# Substitutions in a nanobody against a VOC family protein

The target is a VOC family protein from Bacillaceae.

Target sequence: METKTQDIIKSKINTVFIHVTDLKRAVDWYADTLGFSVDQEEYKALNDLPVYTFQMGETSLSLDAHKFDDSFVFKPAPHPVCNIHCEDIYKAHEMLKDKKVEILSDVIDLGDLAFFNIKDMDGNVLMMCNG

Starting nanobody, numbered sequentially along the chain: QVQLQESGGGLVQAGGSLRLSCAASGRIDKILLAAWFRQTPGKEREFVAAIVLIKGSTLYADSVKGRLTISRGNAKNTVSLQMNVLKPDDTAVYYCAAKIVVDLTARLYWGQGTQVTVSS

The predicted pose of the binder on its target:
Amino acid sequence: METKTQDIIKSKINTVFIHVTDLKRAVDWYADTLGFSVDQEEYKALNDLPVYTFQMGETSLSLDAHKFDDSFVFKPAPHPVCNIHCEDIYKAHEMLKDKKVEILSDVIDLGDLAFFNIKDMDGNVLMMCNG
Amino acid sequence: QVQLQESGGGLVQAGGSLRLSCAASGRIDKILLAAWFRQTPGKEREFVAAIVLIKGSTLYADSVKGRLTISRGNAKNTVSLQMNVLKPDDTAVYYCAAKIVVDLTARLYWGQGTQVTVSS
């Protein structure tokens, strides 16, 4: 019986990690700015936790402050860490502009795909995209 | 309905050991993180240890490093806290907490706590 790579390594992403400098500030930003849902009981314990995870369907997005890791040196991600879906890319651009988010471009519209990049509160680059 | 149940608490002399267990039951798609907290009367709940299952790492409060070890338990959906070289200051109610996914929704669940008493 031959074991194939796809029997062991699956084509799915479990978690995307975004390194942040302060977990509470980051959770607040992602919740308030991008509308992600927050578990109130875990939120109460944020000062004691190094990681907060948003479950986003089959994939999760984890904000990681590396609290309790003295060897960690924060550097913002200079490339888009992930692609976050927007139903209406032009409306999303306007909404984020009104919230004073750092937006790195106008909407780049390719016809059947459109996107723009932003920075989160720690300077990590994210892509907002309709596809 | 998801429930967490702690066990393994009790009375032990200083320098002794206890092993706490936390078992999650009900419909569970996965556990993202599990943690132990402790509380003494009149004080706020204090972080003890966490295992970040989605990262494969463990984290400890400074006050317990080297003495307490969090790990996956032997049974499915179980987390353990091995407590060695116990001190009277470790006396507290120990609570298990876990962030658990059910039907694509993640929530934090808490156990009811187990008493650990360390006598001098």

Every gain, loss and tie reported here, like every structure, is computed rather than measured.

## 1. L108H

Our model estimates that L108H diminishes binding. In CDR3, Leu108 lies against target Glu41 and Glu42 and makes a backbone hydrogen bond to target Asp39. With histidine there, the nanobody cannot be placed reliably. Glutamate has a nonpolar stem beneath its charged tip, and leucine may cover those stems better than a polar ring does. The starting design remains the running best.

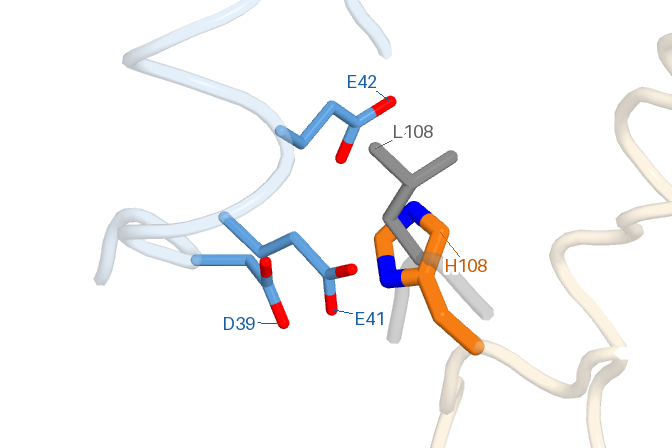
L108H beside target Asp39, Glu41 and Glu42, with the old side chain gray, the new one orange and target residues blue. The close-ups each come from a single predicted structure, whose polar contacts are dashed; the discussion ignores those that don't recur across predictions.

## 2. L104Y, R107P, L108N

The binder with L104Y, R107P and L108N is predicted to underperform the running best. All three substitutions fall in CDR3, where Leu104 rests on target Gly57, Arg107 grazes target Asp39 and Leu108 covers the target's glutamate pair. No dependable binding geometry emerges. Proline could constrain the loop and asparagine offers less nonpolar surface, but their effects cannot be separated from the tyrosine's. None is kept.

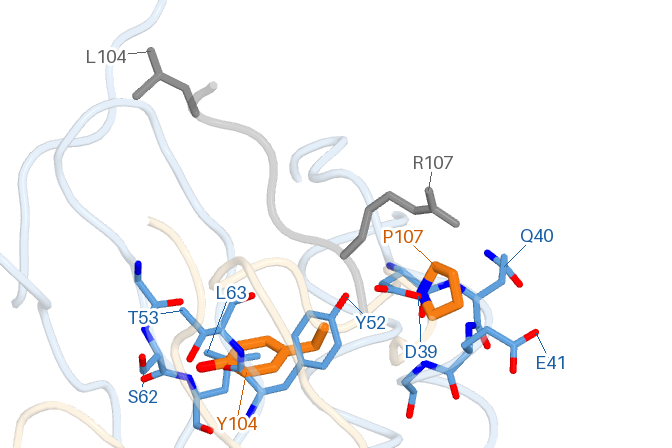
L104Y and R107P laid onto the earlier design's pose, with target residues including Asp39, Glu41, Glu42 and Tyr52.

## 3. I54L, K55R, L104I

We evaluate I54L, K55R and L104I together. Predicted verdict: neutral. In CDR2, Leu54 retains the isoleucine's contact with target Thr53 and also reaches target Thr15 and Phe17. Arg55 preserves the lysine's packing on Phe17 and its salt bridge to target Asp64, and now also presses against Asp64 and target His66. In CDR3, Ile104 still meets target Gly57.

Elsewhere, binder Leu33 picks up target Pro50, binder Phe37 shifts from target Ala45 to Asp48, and binder Leu108 loses target Glu41. Each substitution conserves side-chain character, which may explain the tie. The running best stands.

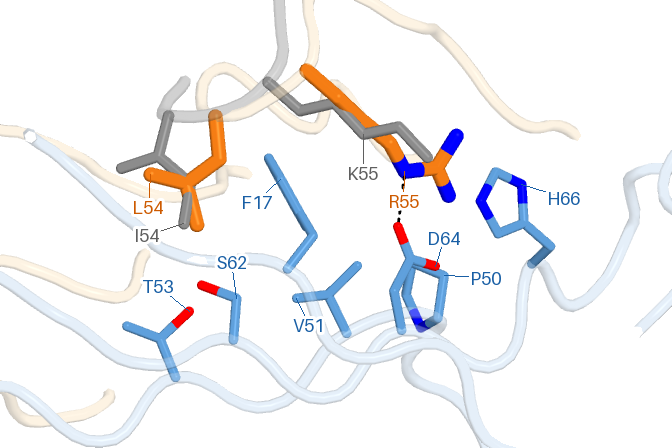
K55R and I54L among target Phe17, Thr53, Asp64 and His66.

## 4. K99L, L104Q, R107H

For the mutant with K99L, L104Q and R107H, we expect weaker binding than the running best's. Lys99 in CDR3 packs against target Glu42, forms a salt bridge with it and hydrogen-bonds to the backbone of target Thr53. A leucine side chain can supply neither polar interaction. That is a plausible cause, although the binder residues facing target Gly57 and Asp39 change too, and the mutant's placement is uncertain. We discard all three.

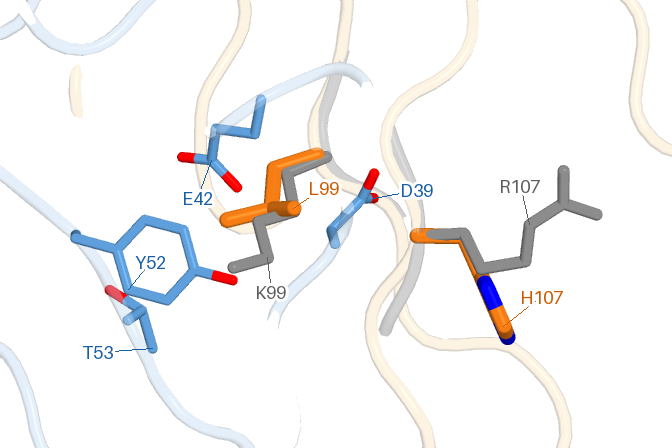
K99L and R107H superimposed on the earlier design's pose, with target Asp39, Glu42, Tyr52 and Thr53.

## 5. K99F

Our model estimates that K99F alone weakens binding. Phenylalanine offers plenty of packing surface, but its ring has no charge to pair with target Glu42 and no donor for the target Thr53 backbone. The mutant yields no trustworthy complex, so we can only infer that hydrophobic bulk is a poor trade for those interactions. Lys99 stays.

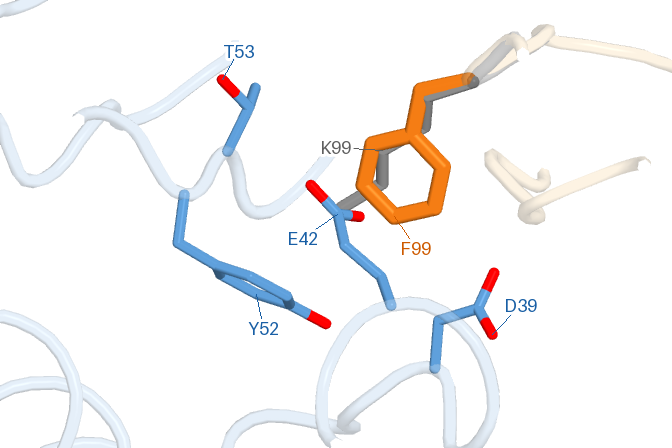
K99F laid onto the earlier design's pose, near target Glu42, Tyr52 and Thr53.

## 6. I54N, K99R, V101Q

The binder with I54N, K99R and V101Q falls short of the running best in the prediction. Ile54 in CDR2 and Val101 in CDR3, which rest on target Thr53 and Gln55 respectively, both become polar. Arg99 keeps the positive charge, but its broad, flat tip may not fit between target Glu42 and the Thr53 backbone as lysine does. With no reliable pose, we cannot assign the loss to any one substitution, and none carries forward.

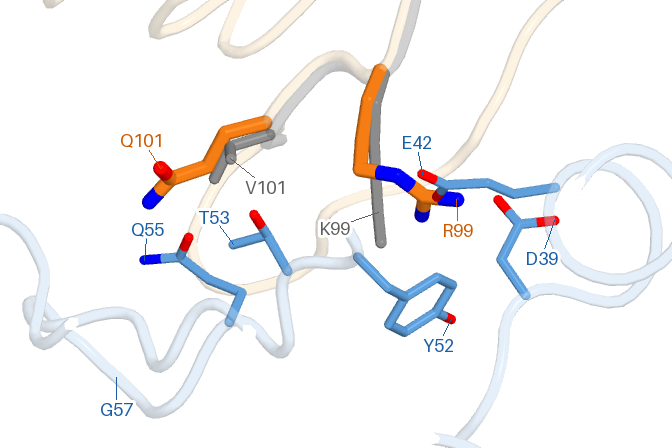
K99R and V101Q overlaid on the earlier design's pose, with target Glu42, Thr53, Gln55 and Gly57.

## 7. L104Q

We evaluate L104Q alone. Computed verdict: neutral. Gln104 sits against target Gly57 just as leucine does. Glycine presents only backbone, so this CDR3 contact may have little need for a hydrophobic partner. The tie also suggests that mutant 4 suffers mainly from its other substitutions. Leu104 remains in the running best.

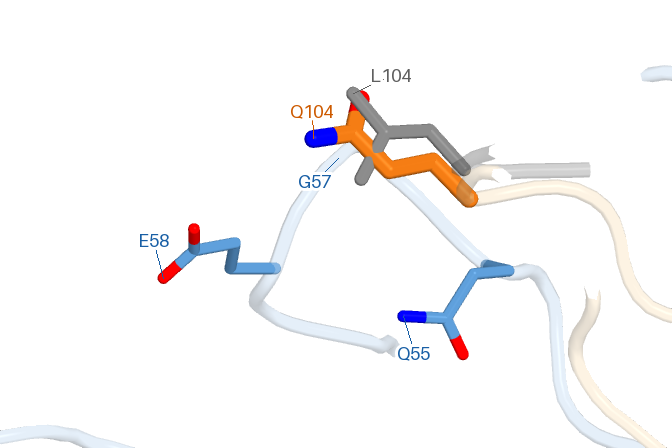
L104Q next to target Gln55, Gly57 and Glu58.

## 8. L108N

For the L108N mutant, we expect binding to be weaker than the running best's. This isolates one substitution from mutant 2, and again the nanobody finds no convincing position. Asparagine could in principle keep the backbone hydrogen bond to target Asp39, so poorer packing on target Glu41 and Glu42 is the likelier cause, as with histidine. We retain Leu108.

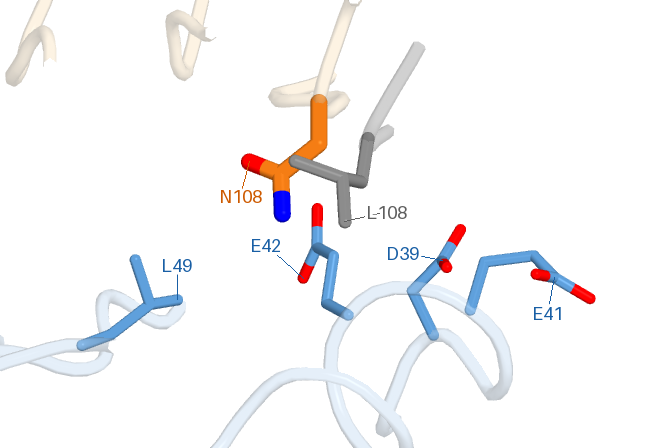
L108N with target Asp39, Glu41, Glu42 and Leu49.

## 9. K55V, R107P, L108P

Our model estimates that K55V, R107P and L108P together reduce binding. In CDR2, valine cannot reproduce the salt bridge from Lys55 to target Asp64 and may fall short of target Phe17. In CDR3, consecutive prolines restrict the backbone and remove its amide hydrogens just where it bonds to target Asp39. Either change could be costly, but the modelled complex is too uncertain to tell. The set is dropped.

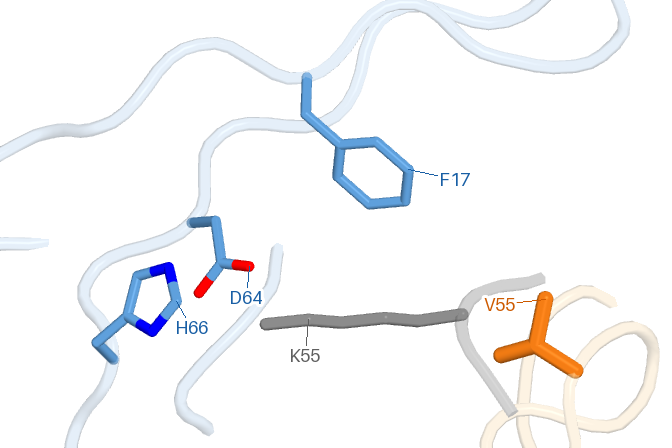
K55V laid onto the earlier design's pose, with target Phe17, Asp64 and His66.

## 10. V101T

The binder with V101T is predicted to match the running best. Threonine has nearly the shape of valine, so this CDR3 residue stays against target Gln55 while adding a hydrogen bond to it. The bond brings no clear benefit, perhaps because both partners must give up bonds to water to form it. Val101 stays.

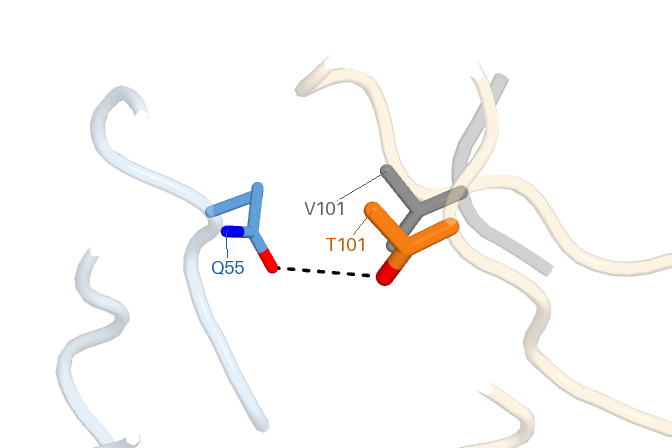
V101T beside target Gln55.

## 11. L59W

We evaluate L59W. Predicted verdict: neutral. Leu59 in CDR2 contacts Pro50 and Phe68, both in target loops. Tryptophan keeps Phe68 and reaches target Lys67 but gives up Pro50. The larger side chain seems to exchange one patch of surface for another, and the running best is unchanged.

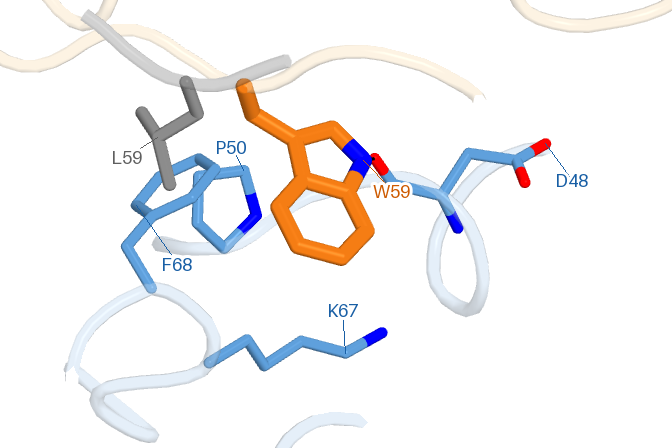
L59W among target Asp48, Pro50, Lys67 and Phe68.

## 12. L59Y

For the L59Y mutant, we expect stronger binding than the running best's. Tyr59 touches the same target residues as leucine, Pro50 and Phe68, but its surroundings adjust. Binder Leu33 and Ala50 both gain contact with target Pro50, while binder Phe37 moves from target Ala45 to Asp48.

Aromatic rings often pack well against proline and phenylalanine, and tyrosine, unlike tryptophan, holds both partners here. The gain may reflect a closer fit around Pro50. This mutant becomes the running best.

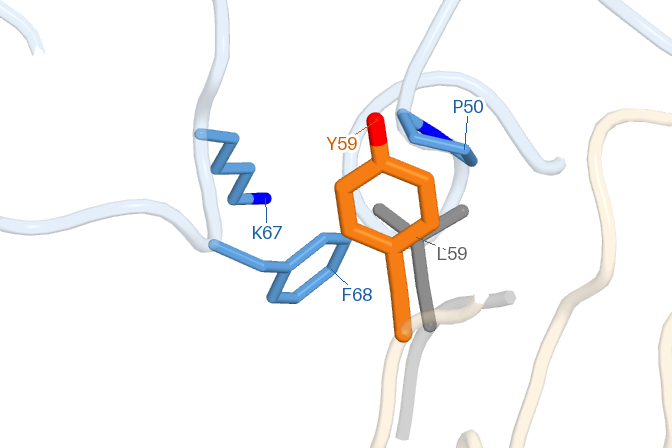
L59Y with target Pro50, Lys67 and Phe68.

## 13. K30M

Our model estimates that K30M sharply diminishes binding. Lys30 in CDR1 only brushes target Asn14 and Glu58, yet the methionine mutant has no well-defined pose. Such slight contacts do not explain so large a loss. Longer-range attraction between lysine and the acidic target surface is one possibility. We keep Lys30.

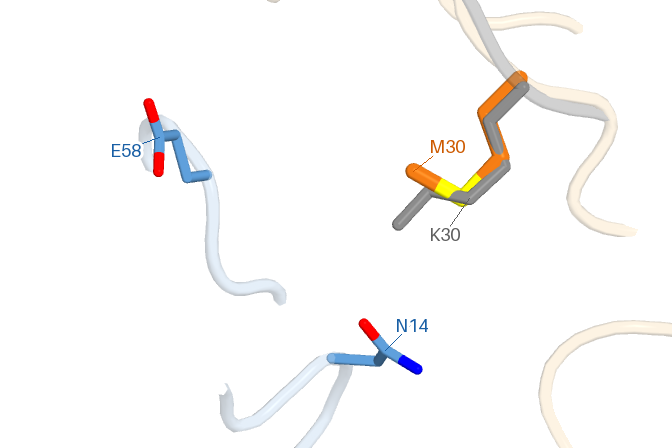
K30M near target Asn14 and Glu58.

## 14. A50V, Y59L, L104N

The binder with A50V, Y59L and L104N is predicted to outbind the running best. In CDR2, Val50 keeps alanine's contact with target Pro50 and extends to target Leu49. Position 59 returns to leucine, which holds target Pro50 and Phe68 and now also meets Lys67. In CDR3, Asn104 retains target Gly57 but loses the contact with target Glu58 that leucine makes in the running best.

Binder Ser57 gains target Phe68, while binder Leu33 and Phe47 release target Pro50 and Phe68 respectively. Valine filling a hydrophobic space is an attractive explanation, but no mutant isolates it. All three substitutions enter the new running best.

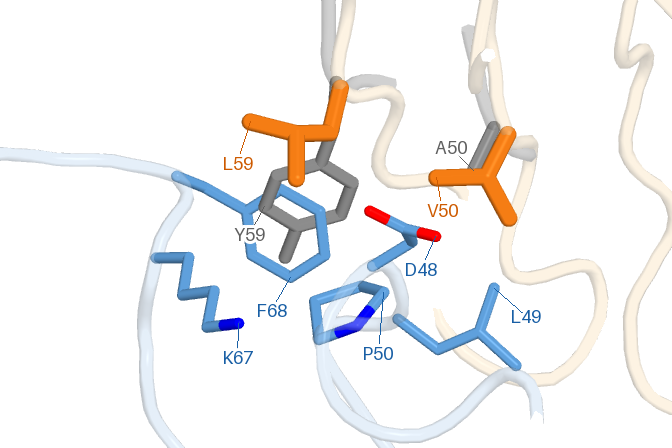
Y59L and A50V among target Leu49, Pro50, Lys67 and Phe68.

## 15. L108F

We evaluate L108F. Computed verdict: gain. Phe108 preserves both the backbone hydrogen bond to target Asp39 and the packing on target Glu41 and Glu42. In the binder's framework, Trp110 adds a hydrogen bond to Glu41 and Phe37 regains target Ala45. Binder Asn104 also reaches target Glu58.

A broad nonpolar ring may cover the glutamate stems more fully and settle the framework against this target helix. That reading also fits the losses with the more polar histidine and asparagine. Phe108 joins the running best.

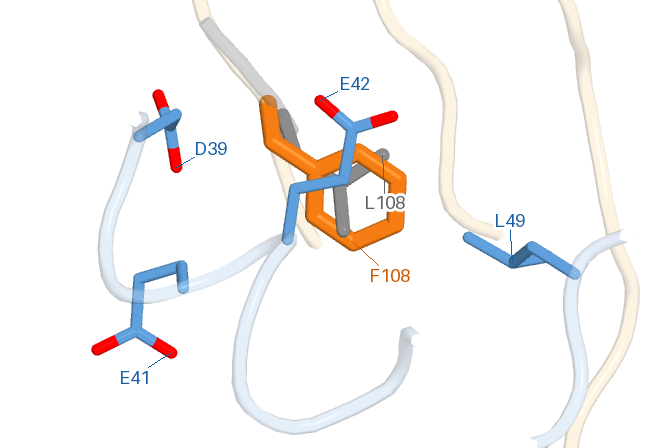
L108F beside target Asp39, Glu41, Glu42 and Leu49.

## 16. S57T, A106V, F108N

For the mutant with S57T, A106V and F108N, we expect far weaker binding than the running best's. Ser57 in CDR2 touches target Phe68, and Ala106 in CDR3 touches target Gln55. Both become branched and could crowd their partners, while Asn108 removes the ring lying on target Glu41 and Glu42. No credible complex results. Mutant 8 makes the asparagine a strong suspect, though the other two may contribute. We keep none of them.

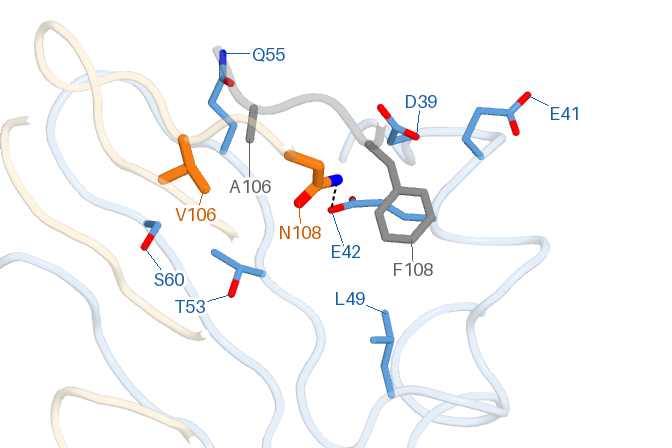
F108N and A106V with target Asp39, Glu41, Glu42, Thr53 and Gln55.

## 17. L59S

Our model estimates that L59S leaves binding essentially unchanged. Serine keeps target Phe68 but loses target Pro50 and Lys67. Binder Phe47 gains contact with Phe68 as binder Val52 and Ser57 lose it, and the hydrogen bond from binder Trp110 to target Glu41 disappears.

These contacts do not readily explain a tie. Possibly, with binder Val50 covering target Pro50, position 59 matters less. The substitution is not carried forward.

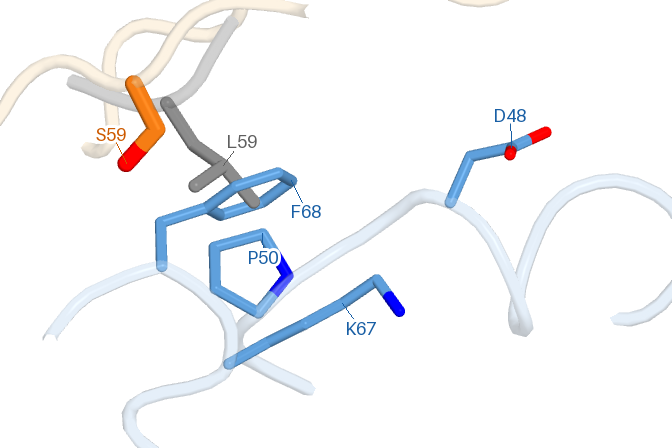
L59S among target Asp48, Pro50, Lys67 and Phe68.

## The resulting design

The overall best is mutant 15, which differs from the start by A50V, L104N and L108F. It is predicted to bind far better than the starting nanobody, and its interface is modelled with confidence.

Final sequence: QVQLQESGGGLVQAGGSLRLSCAASGRIDKILLAAWFRQTPGKEREFVAVIVLIKGSTLYADSVKGRLTISRGNAKNTVSLQMNVLKPDDTAVYYCAAKIVVDNTARFYWGQGTQVTVSS

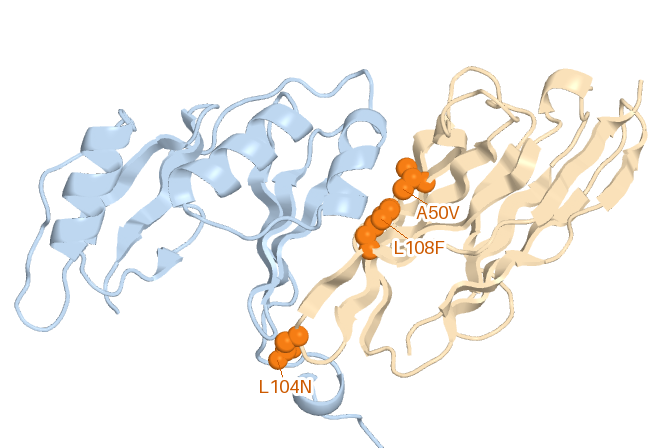
The whole final complex, with the target pale blue, the binder pale orange and the side chains from A50V, L104N and L108F as orange spheres.

## What this target wants from a binder

At the target's acidic helix, the predictions favor a large nonpolar side chain at binder position 108, packed against target Glu41 and Glu42 with a backbone hydrogen bond to target Asp39. Phenylalanine is the best of those tried. They also favor lysine at position 99, linking target Glu42 to the Thr53 backbone, and lysine at position 30, despite its slight contacts.

Around target Leu49, Pro50 and Phe68, the predictions favor close packing from CDR2. Tyr59 helps alongside Ala50, while the best design pairs Val50 with Leu59 and tolerates serine at 59. A positive residue at binder position 55, facing target Asp64, appears in every design predicted to hold level or improve, although its removal is never tested alone.

The predictions are more permissive near target Gln55 and Gly57. Binder position 101 accepts valine or threonine, and position 104 accepts aliphatic or amide side chains.

They argue against histidine or asparagine at 108 and against hydrophobic replacements for Lys99 or Lys30. Prolines at 107 and 108 are suspect too, though seen only in combinations. An added contact or hydrogen bond does not by itself ensure a predicted gain.